# Substitutions in a nanobody against a UPF0033 domain-containing protein

The target, a UPF0033 domain-containing protein from Desulfuromonadia: MSSSQCKTIDLRGQICPSTLLTALREVNSLKMELKTGDCSLLFLSDNRNSVTHISDAVGSMGYQVTVVKEEDYYRIVVCRQG

The starting nanobody (both chains numbered sequentially): QVQLVESGGGMVQPGGSLRLSCAASGFTGGEHILSWVRRAPGKGPEWVSTISSSGTLTSYADSVKGRFTISRDNAKNTLYLQMNSLKPEDTALYYCTALVISPEDDELKISFYWGQGTQVTVSS

Structure prediction before any mutation:
């Protein structure tokens, strides 16, 4: 599993729909790097509802999304479609 | 241009029900993730509910779970919020929001829109 990231965006303390808007704009701004597989994009969120909608929306944009639950937050890893 | 117009607000007694609608226009394809956000007097915005573009994924703030139901009719470009078992603390101006993912040539555009709001007042 690759641990290389182009960027880490910390969304902790934010809620929908602000988190979702931010996540989608960041993914869109890095689409070339993500689609080529050069790196991945990492979001940190402490809001389960945000995680659910971010994962669904970014997946619909054609990316692979992996969510890992940490002790008190979630890591959302976005990378090229496999 | 995307426009969102809320309706269905009003005055009800505690325990009552209301159904809010949000008529959306100006969508030109793409995906639209829709949300309800409310603003009680003297308070900042509070997220209420979000529904995915397909309508299959919904989420709710803890304060409204089990009482409110979000839905959408994509053929009519209309968002709904069914509000049951209303409480005085649900009194607020309710806004429809749209997060729009639009294809433009060979890229995507991410846009965010608010409606003007519809007032819900719950009091005896």
């Amino acid at each position: 599993m690759s641990s290389s990231q182009c960027k880490t965006i910390d969304l902790r303390g934010q809620i929908c729909p602000s988190t979702l808007l931010t996540a989608l704009r960041e993914v869109n701004s890095l689409k070339m790097e993500l689609k080529t597989g050069d790196c991945s994009l990492l979001f940190l969120s402490d809001n389960r509802n945000s995680v659910t909608h971010i994962s669904d929306a970014v997946g619909s944009m054609g990316y692979q999304v992996t969510v890992v639950k940490e002790e008190d937050y979630y890591r959302i890893v976005v990378c090229r479609q496999g | 241009q995307v426009q969102l117009v809320e309706s269905g607000g009003g005055m009800v007694q505690p325990g009552g029900s209301l159904r809010l609608s949000c008529a959306a226009s100006g969508f030109t394809g793409g995906e639209h993730i829709l949300s309800w956000v409310r603003r009680a007097p003297g308070k900042g915005p509070e997220w209420v509910s979000t529904i995915s573009s397909s309508g299959t994924l919904t989420s709710y703030a803890d304060s409204v779970k089990g009482r409110f139901t979000i839905s959408r009719d994509n053929a009519k470009n209309t968002l709904y919020l069914q509000m049951n078992s209303l409480k005085p603390e649900d009194t607020a101006l309710y806004y429809c929001t749209a997060l729009v993912i639009s294809p433009e040539d060979d890229e995507l555009k991410i846009s965010f829109y608010w409606g003007q709001g519809t007032q819900v007042t719950v009091s005896s």

All structures and binding effects here are computed predictions that experiments would need to confirm.

## L57F, S59L, D106E and L108W

Problem: Binder Leu57 rests against target Thr52, His53 and Asp56, Ser59 hydrogen-bonds to His53, Asp106's backbone bonds to Lys31, and Leu108 meets Asn28 and Met61. What happens when all four side chains grow?

Solution: The candidate ranks far lower. It has no reliable pose, so contacts cannot identify the cause.

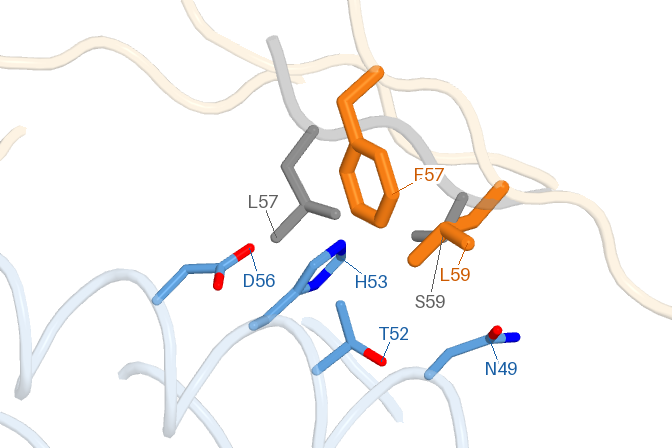
L57F and S59L near target Asn49, His53 and Asp56, with old side chains gray, new ones orange and target residues blue. Each close-up shows one of several predicted models, with close polar atoms joined by dashes; the description keeps to bonds found in a majority of the models.

## I110V

Problem: In CDR3, Ile110 lies against target Leu24, Arg25 and Asn28. Does removing one carbon matter?

Solution: Predicted affinity falls sharply. Lost packing may contribute, but the modelled complex is too uncertain to tell.

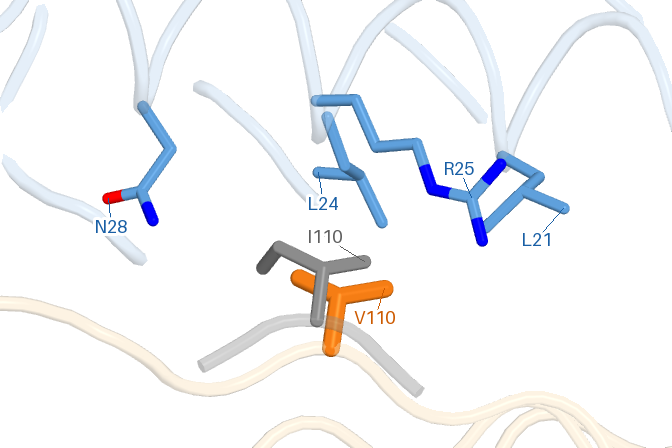
I110V beside target Leu24, Arg25 and Asn28.

## L57A, D105G, L108Y and K109D

Problem: Binder Leu57 covers the target's His53 patch and Leu108 touches Met61, while Asp105 and Lys109 lack steady contacts. How do these substitutions fare?

Solution: The modelled interface deteriorates. Tyr108 adds a hydrogen bond to target Met61's backbone, but Ala57 only grazes His53, a loss that may outweigh the gain.

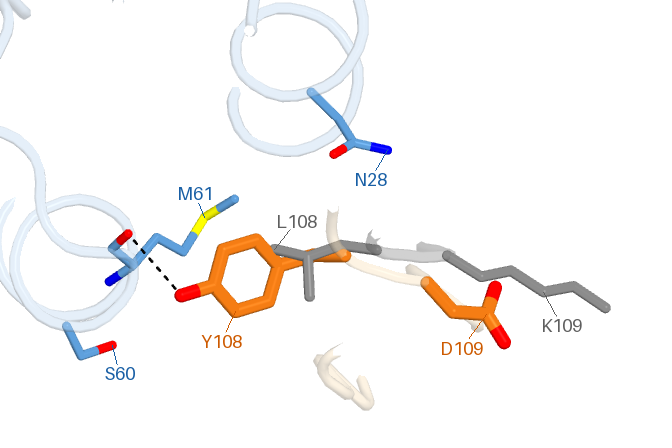
L108Y and K109D with target Asn28, Ser60 and Met61.

## L99I

Problem: CDR3's Leu99 meets the target's helical Leu20, Leu21 and Leu24. What does moving its side-chain branch do?

Solution: Predicted affinity rises greatly, making this the baseline. Ile99 keeps Leu20 and Leu21 but loses Leu24, so contacts alone do not explain the gain. Branching nearer the backbone may steady the loop against this hydrophobic surface.

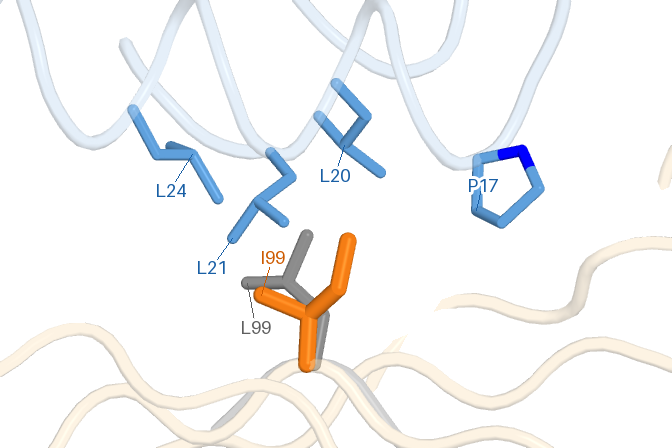
L99I among target Pro17, Leu20, Leu21 and Leu24.

## L57S

Problem: CDR2's Leu57 touches polar target residues Thr52, His53 and Asp56. How does a small polar side chain compare?

Solution: It is predicted to bind much more weakly. Ser57 scarcely reaches these residues, suggesting that even this polar patch favors the bulk leucine supplies.

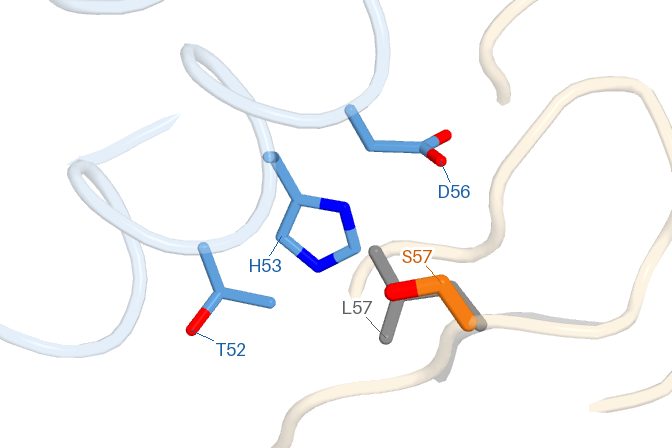
L57S facing target Thr52, His53 and Asp56.

## L57G, S59G, D106E and L108F

Problem: Binder Leu57 and Ser59 engage target His53, Asp106 now brushes Lys31, and Leu108 contacts Asn28 and Met61. What follows from trimming CDR2 while enlarging CDR3 side chains?

Solution: Predicted affinity decreases steeply. Glu106's backbone bonds to Lys31 and Phe108 preserves leucine's contacts, but the glycines hardly touch the target, and binder Ile110 loses its backbone bond to Arg25. Stripping CDR2 probably contributes.

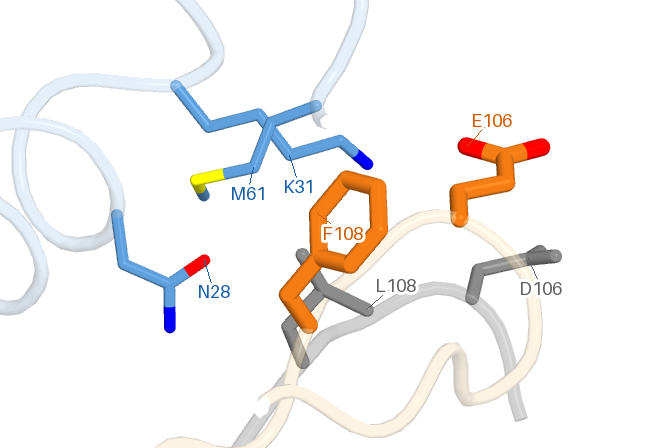
L108F and D106E near target Asn28, Lys31 and Met61.

## T50H, S52Y, L57N and L108H

Problem: Binder Thr50 and Leu57 press on target His53, Ser52 skims it, and Leu108 meets Met61. Do these polar and aromatic replacements fit?

Solution: This candidate ranks far below the baseline. Crowding around His53 is possible, though no dependable pose supports an explanation.

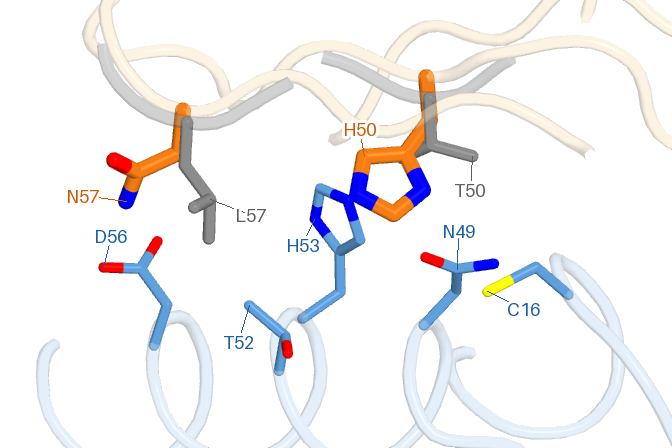
L57N and T50H, overlaid on the baseline pose, near target Asn49, His53 and Asp56.

## I101V, E107D, I110V and S111P

Problem: Binder Ile101 and Ile110 share target Leu24, while Glu107 and Ser111 lightly touch Lys31 and Arg25, respectively. What do shorter side chains and a proline do?

Solution: Predicted affinity falls. Both valines retain Leu24, Val101 reaches Met61, and binder Trp47 gains Pro17, so the contacts offer no clear reason. Val110 sits in a defined pose here, suggesting that its effect depends on context.

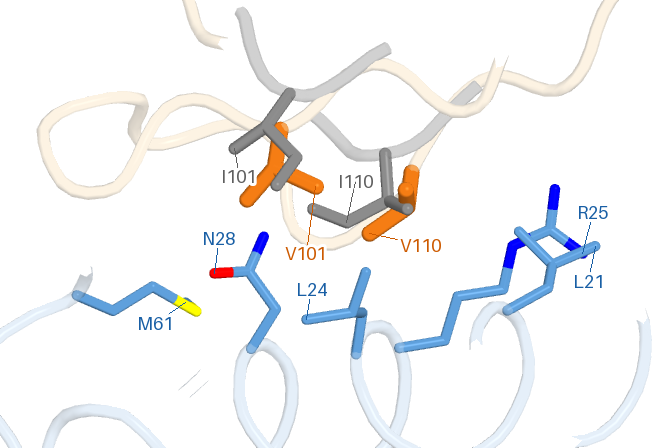
I110V and I101V with target Leu21, Leu24, Arg25 and Met61.

## E107G

Problem: Binder Glu107 grazes target Lys31. Does removing its negative side chain matter?

Solution: Predicted affinity is essentially unchanged, and the baseline stays. Gly107 also brushes Lys31, implying that the charge contributes little.

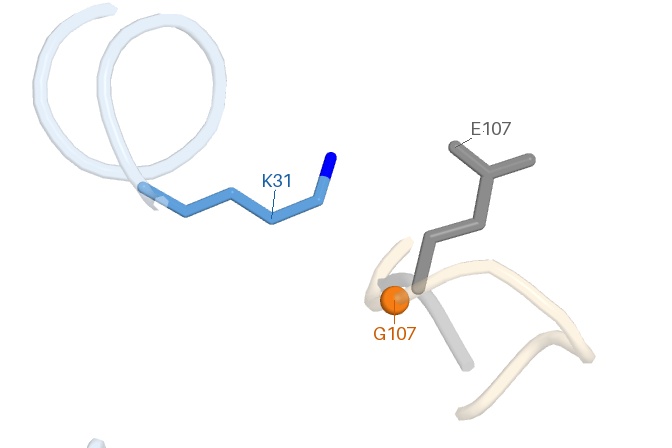
E107G beside target Lys31.

## L57H, S59K, I99M and L108Y

Problem: Binder Leu57 and Ser59 contact target His53, Ile99 meets Leu20 and Leu21, and Leu108 touches Met61. How does changing these patches together turn out?

Solution: The candidate is predicted to bind far more weakly. Its placement is uncertain, and no single substitution can be blamed.

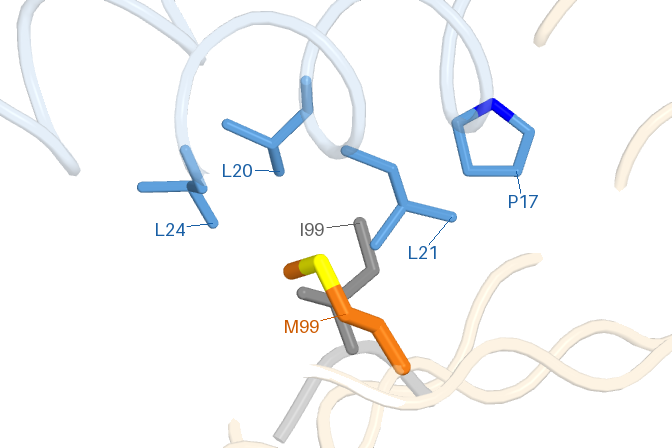
I99M among target Pro17, Leu20, Leu21 and Leu24.

## H32N, E107G, L108Y and F112Q

Problem: Binder His32 lacks steady contacts, Glu107 skims target Lys31, Leu108 engages Asn28 and Met61, and Phe112 covers Pro17 and Leu21. What does this combination do?

Solution: The modelled interface improves, and all four substitutions join the baseline. Tyr108 keeps leucine's contacts, Gln112 retains Leu21, and Asn32 and Gly107 make little or no contact. Elsewhere, binder Ile99 picks up Pro17 and Glu31 hydrogen-bonds to target Ser60. These adjustments may explain the gain, which cannot be assigned to one substitution.

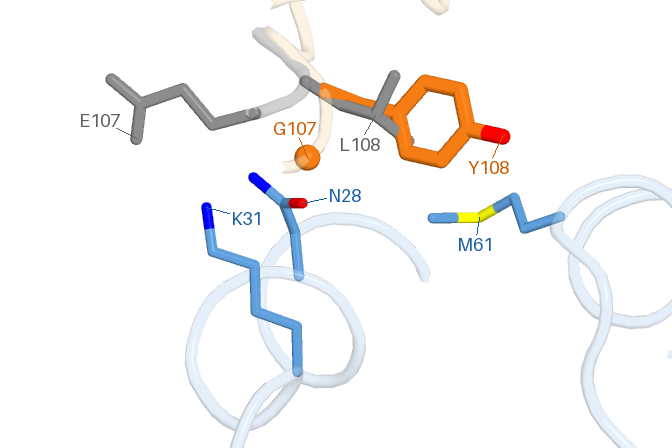
L108Y and E107G near target Asn28, Lys31 and Met61.

## L57V

Problem: Binder Leu57 spans target Thr52, His53 and Asp56. How does the shorter valine compare?

Solution: It ranks about the same, so leucine stays. Val57 loses Thr52 but, unlike serine, holds His53 and Asp56, apparently supplying enough nonpolar bulk.

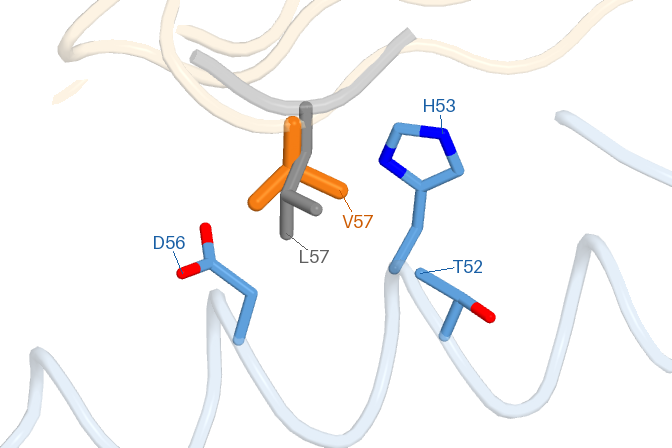
L57V facing target Thr52, His53 and Asp56.

## E31M

Problem: CDR1's Glu31 hydrogen-bonds to target Ser60. What happens with a nonpolar replacement?

Solution: Predicted affinity holds steady, and Glu31 remains. Met31 rests against Ser60, perhaps compensating for the lost bond.

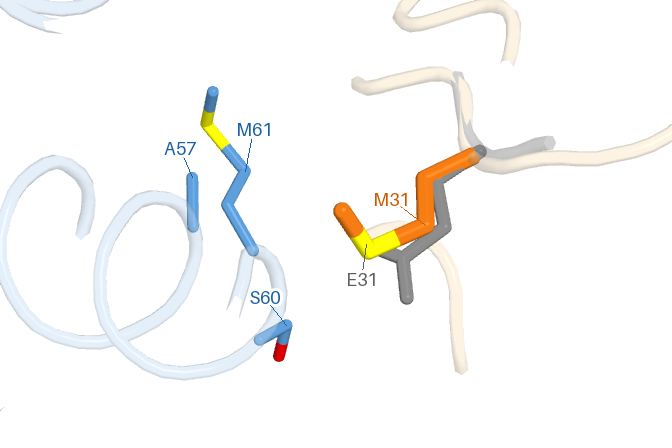
E31M near target Ala57, Ser60 and Met61.

## T50R, L57R, Y108F and I110F

Problem: Binder Thr50 and Leu57 meet target His53, Tyr108 touches Met61, and Ile110 contacts Leu24 and Arg25. How do arginines and phenylalanines fare?

Solution: Predicted affinity decreases greatly, and no trustworthy pose emerges. Added bulk or charge may be responsible.

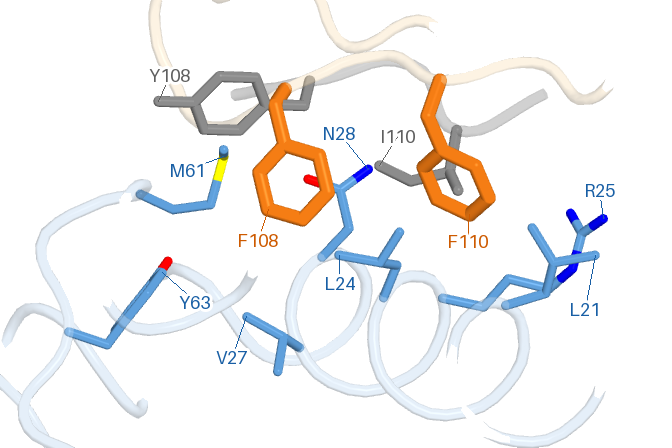
Y108F and I110F with target Leu24, Arg25, Asn28 and Met61.

## T56R

Problem: CDR2's Thr56 has no stable target contact. Does a long, positive side chain change anything?

Solution: The ranking barely moves, and the baseline stands. Binder Asp106 gains packing against target Lys31, but Arg56 finds no steady partner, probably explaining the tolerance.

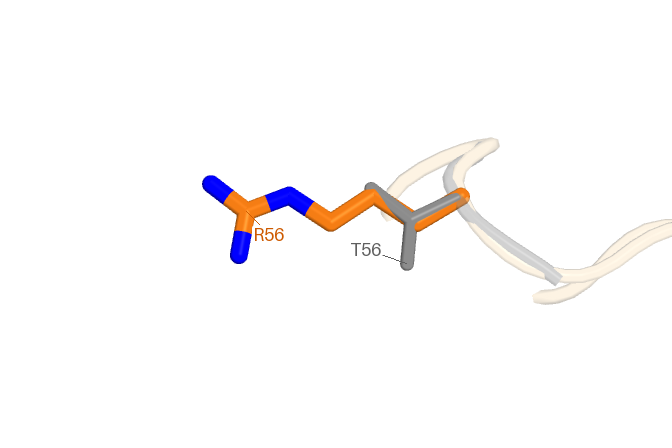
T56R, with no target residue close enough to draw.

## I101V

Problem: Binder Ile101 leans on target Leu24. What does valine do alone?

Solution: Predicted binding is comparable, so Ile101 stays. Val101 only skims Leu24 and Met61. Binder Glu31 loses its bond to Ser60 while Tyr108 gains one to Met61's backbone, changes that may cancel.

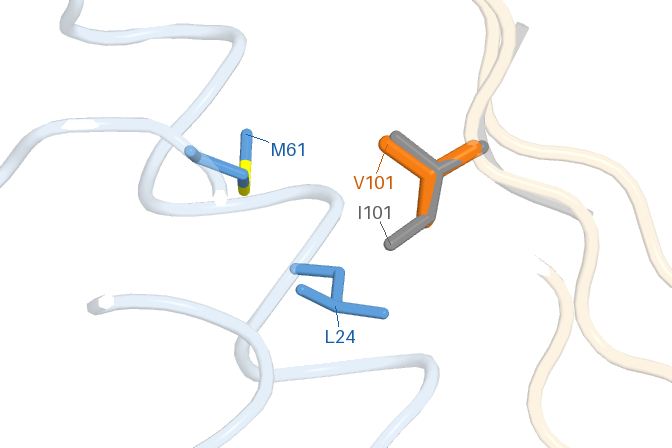
I101V near target Leu24 and Met61.

## S111E

Problem: Binder Ser111 brushes target Arg25. What does a negative charge here do?

Solution: Predicted affinity stays level, and the substitution is not kept. Glu111 still hardly touches Arg25, suggesting that no useful salt bridge forms.

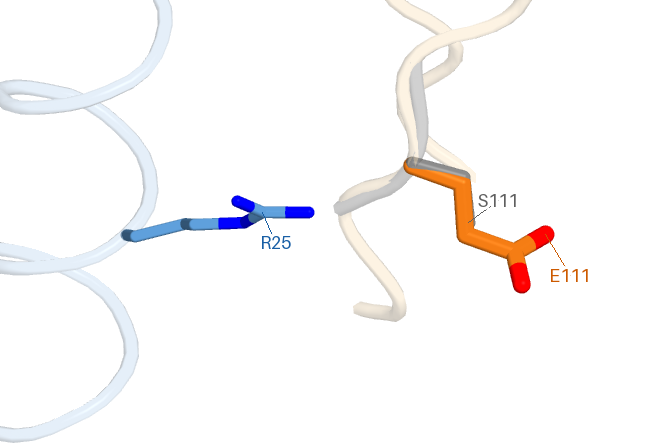
S111E beside target Arg25.

## What the target favors

The best design carries H32N, L99I, E107G, L108Y and F112Q and ranks far higher than the start: QVQLVESGGGMVQPGGSLRLSCAASGFTGGENILSWVRRAPGKGPEWVSTISSSGTLTSYADSVKGRFTISRDNAKNTLYLQMNSLKPEDTALYYCTAIVISPEDDGYKISQYWGQGTQVTVSS

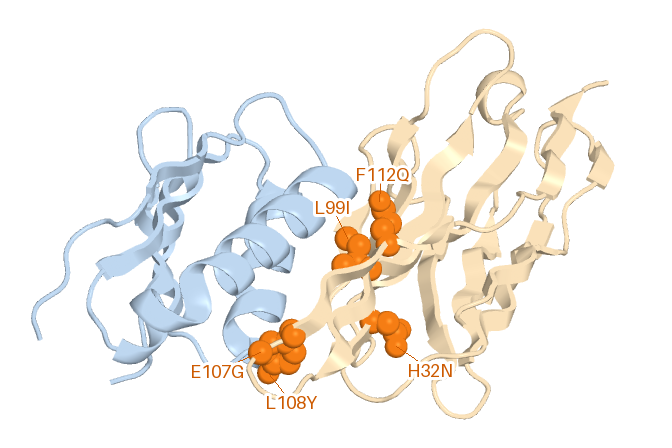
The final complex, with the target pale blue, the binder pale orange and substituted side chains as orange spheres.

The predictions favor branched hydrophobic side chains against target Pro17, Leu20, Leu21 and Leu24. Isoleucine at binder position 99 gives the clearest gain, with Ile33, Ile101 and Ile110 covering the same surface. Position 101 tolerates valine, whereas 110 is safer as isoleucine.

Around target His53, the models favor leucine or valine at binder position 57, alongside small polar Thr50 and Ser59, although those two are never varied alone. Framework Trp47 covers target Cys16 and Asn49. Backbone hydrogen bonds from binder positions 106, 108 and 110 reach target Lys31, Asn28 and Arg25, respectively, while leucine or tyrosine at 108 covers Met61.

Charge changes at binder positions 31, 56, 107 and 111 individually make little predicted difference. The predictions argue against very small residues at 57, and against combinations that put bulky side chains into CDR2 while also altering CDR3.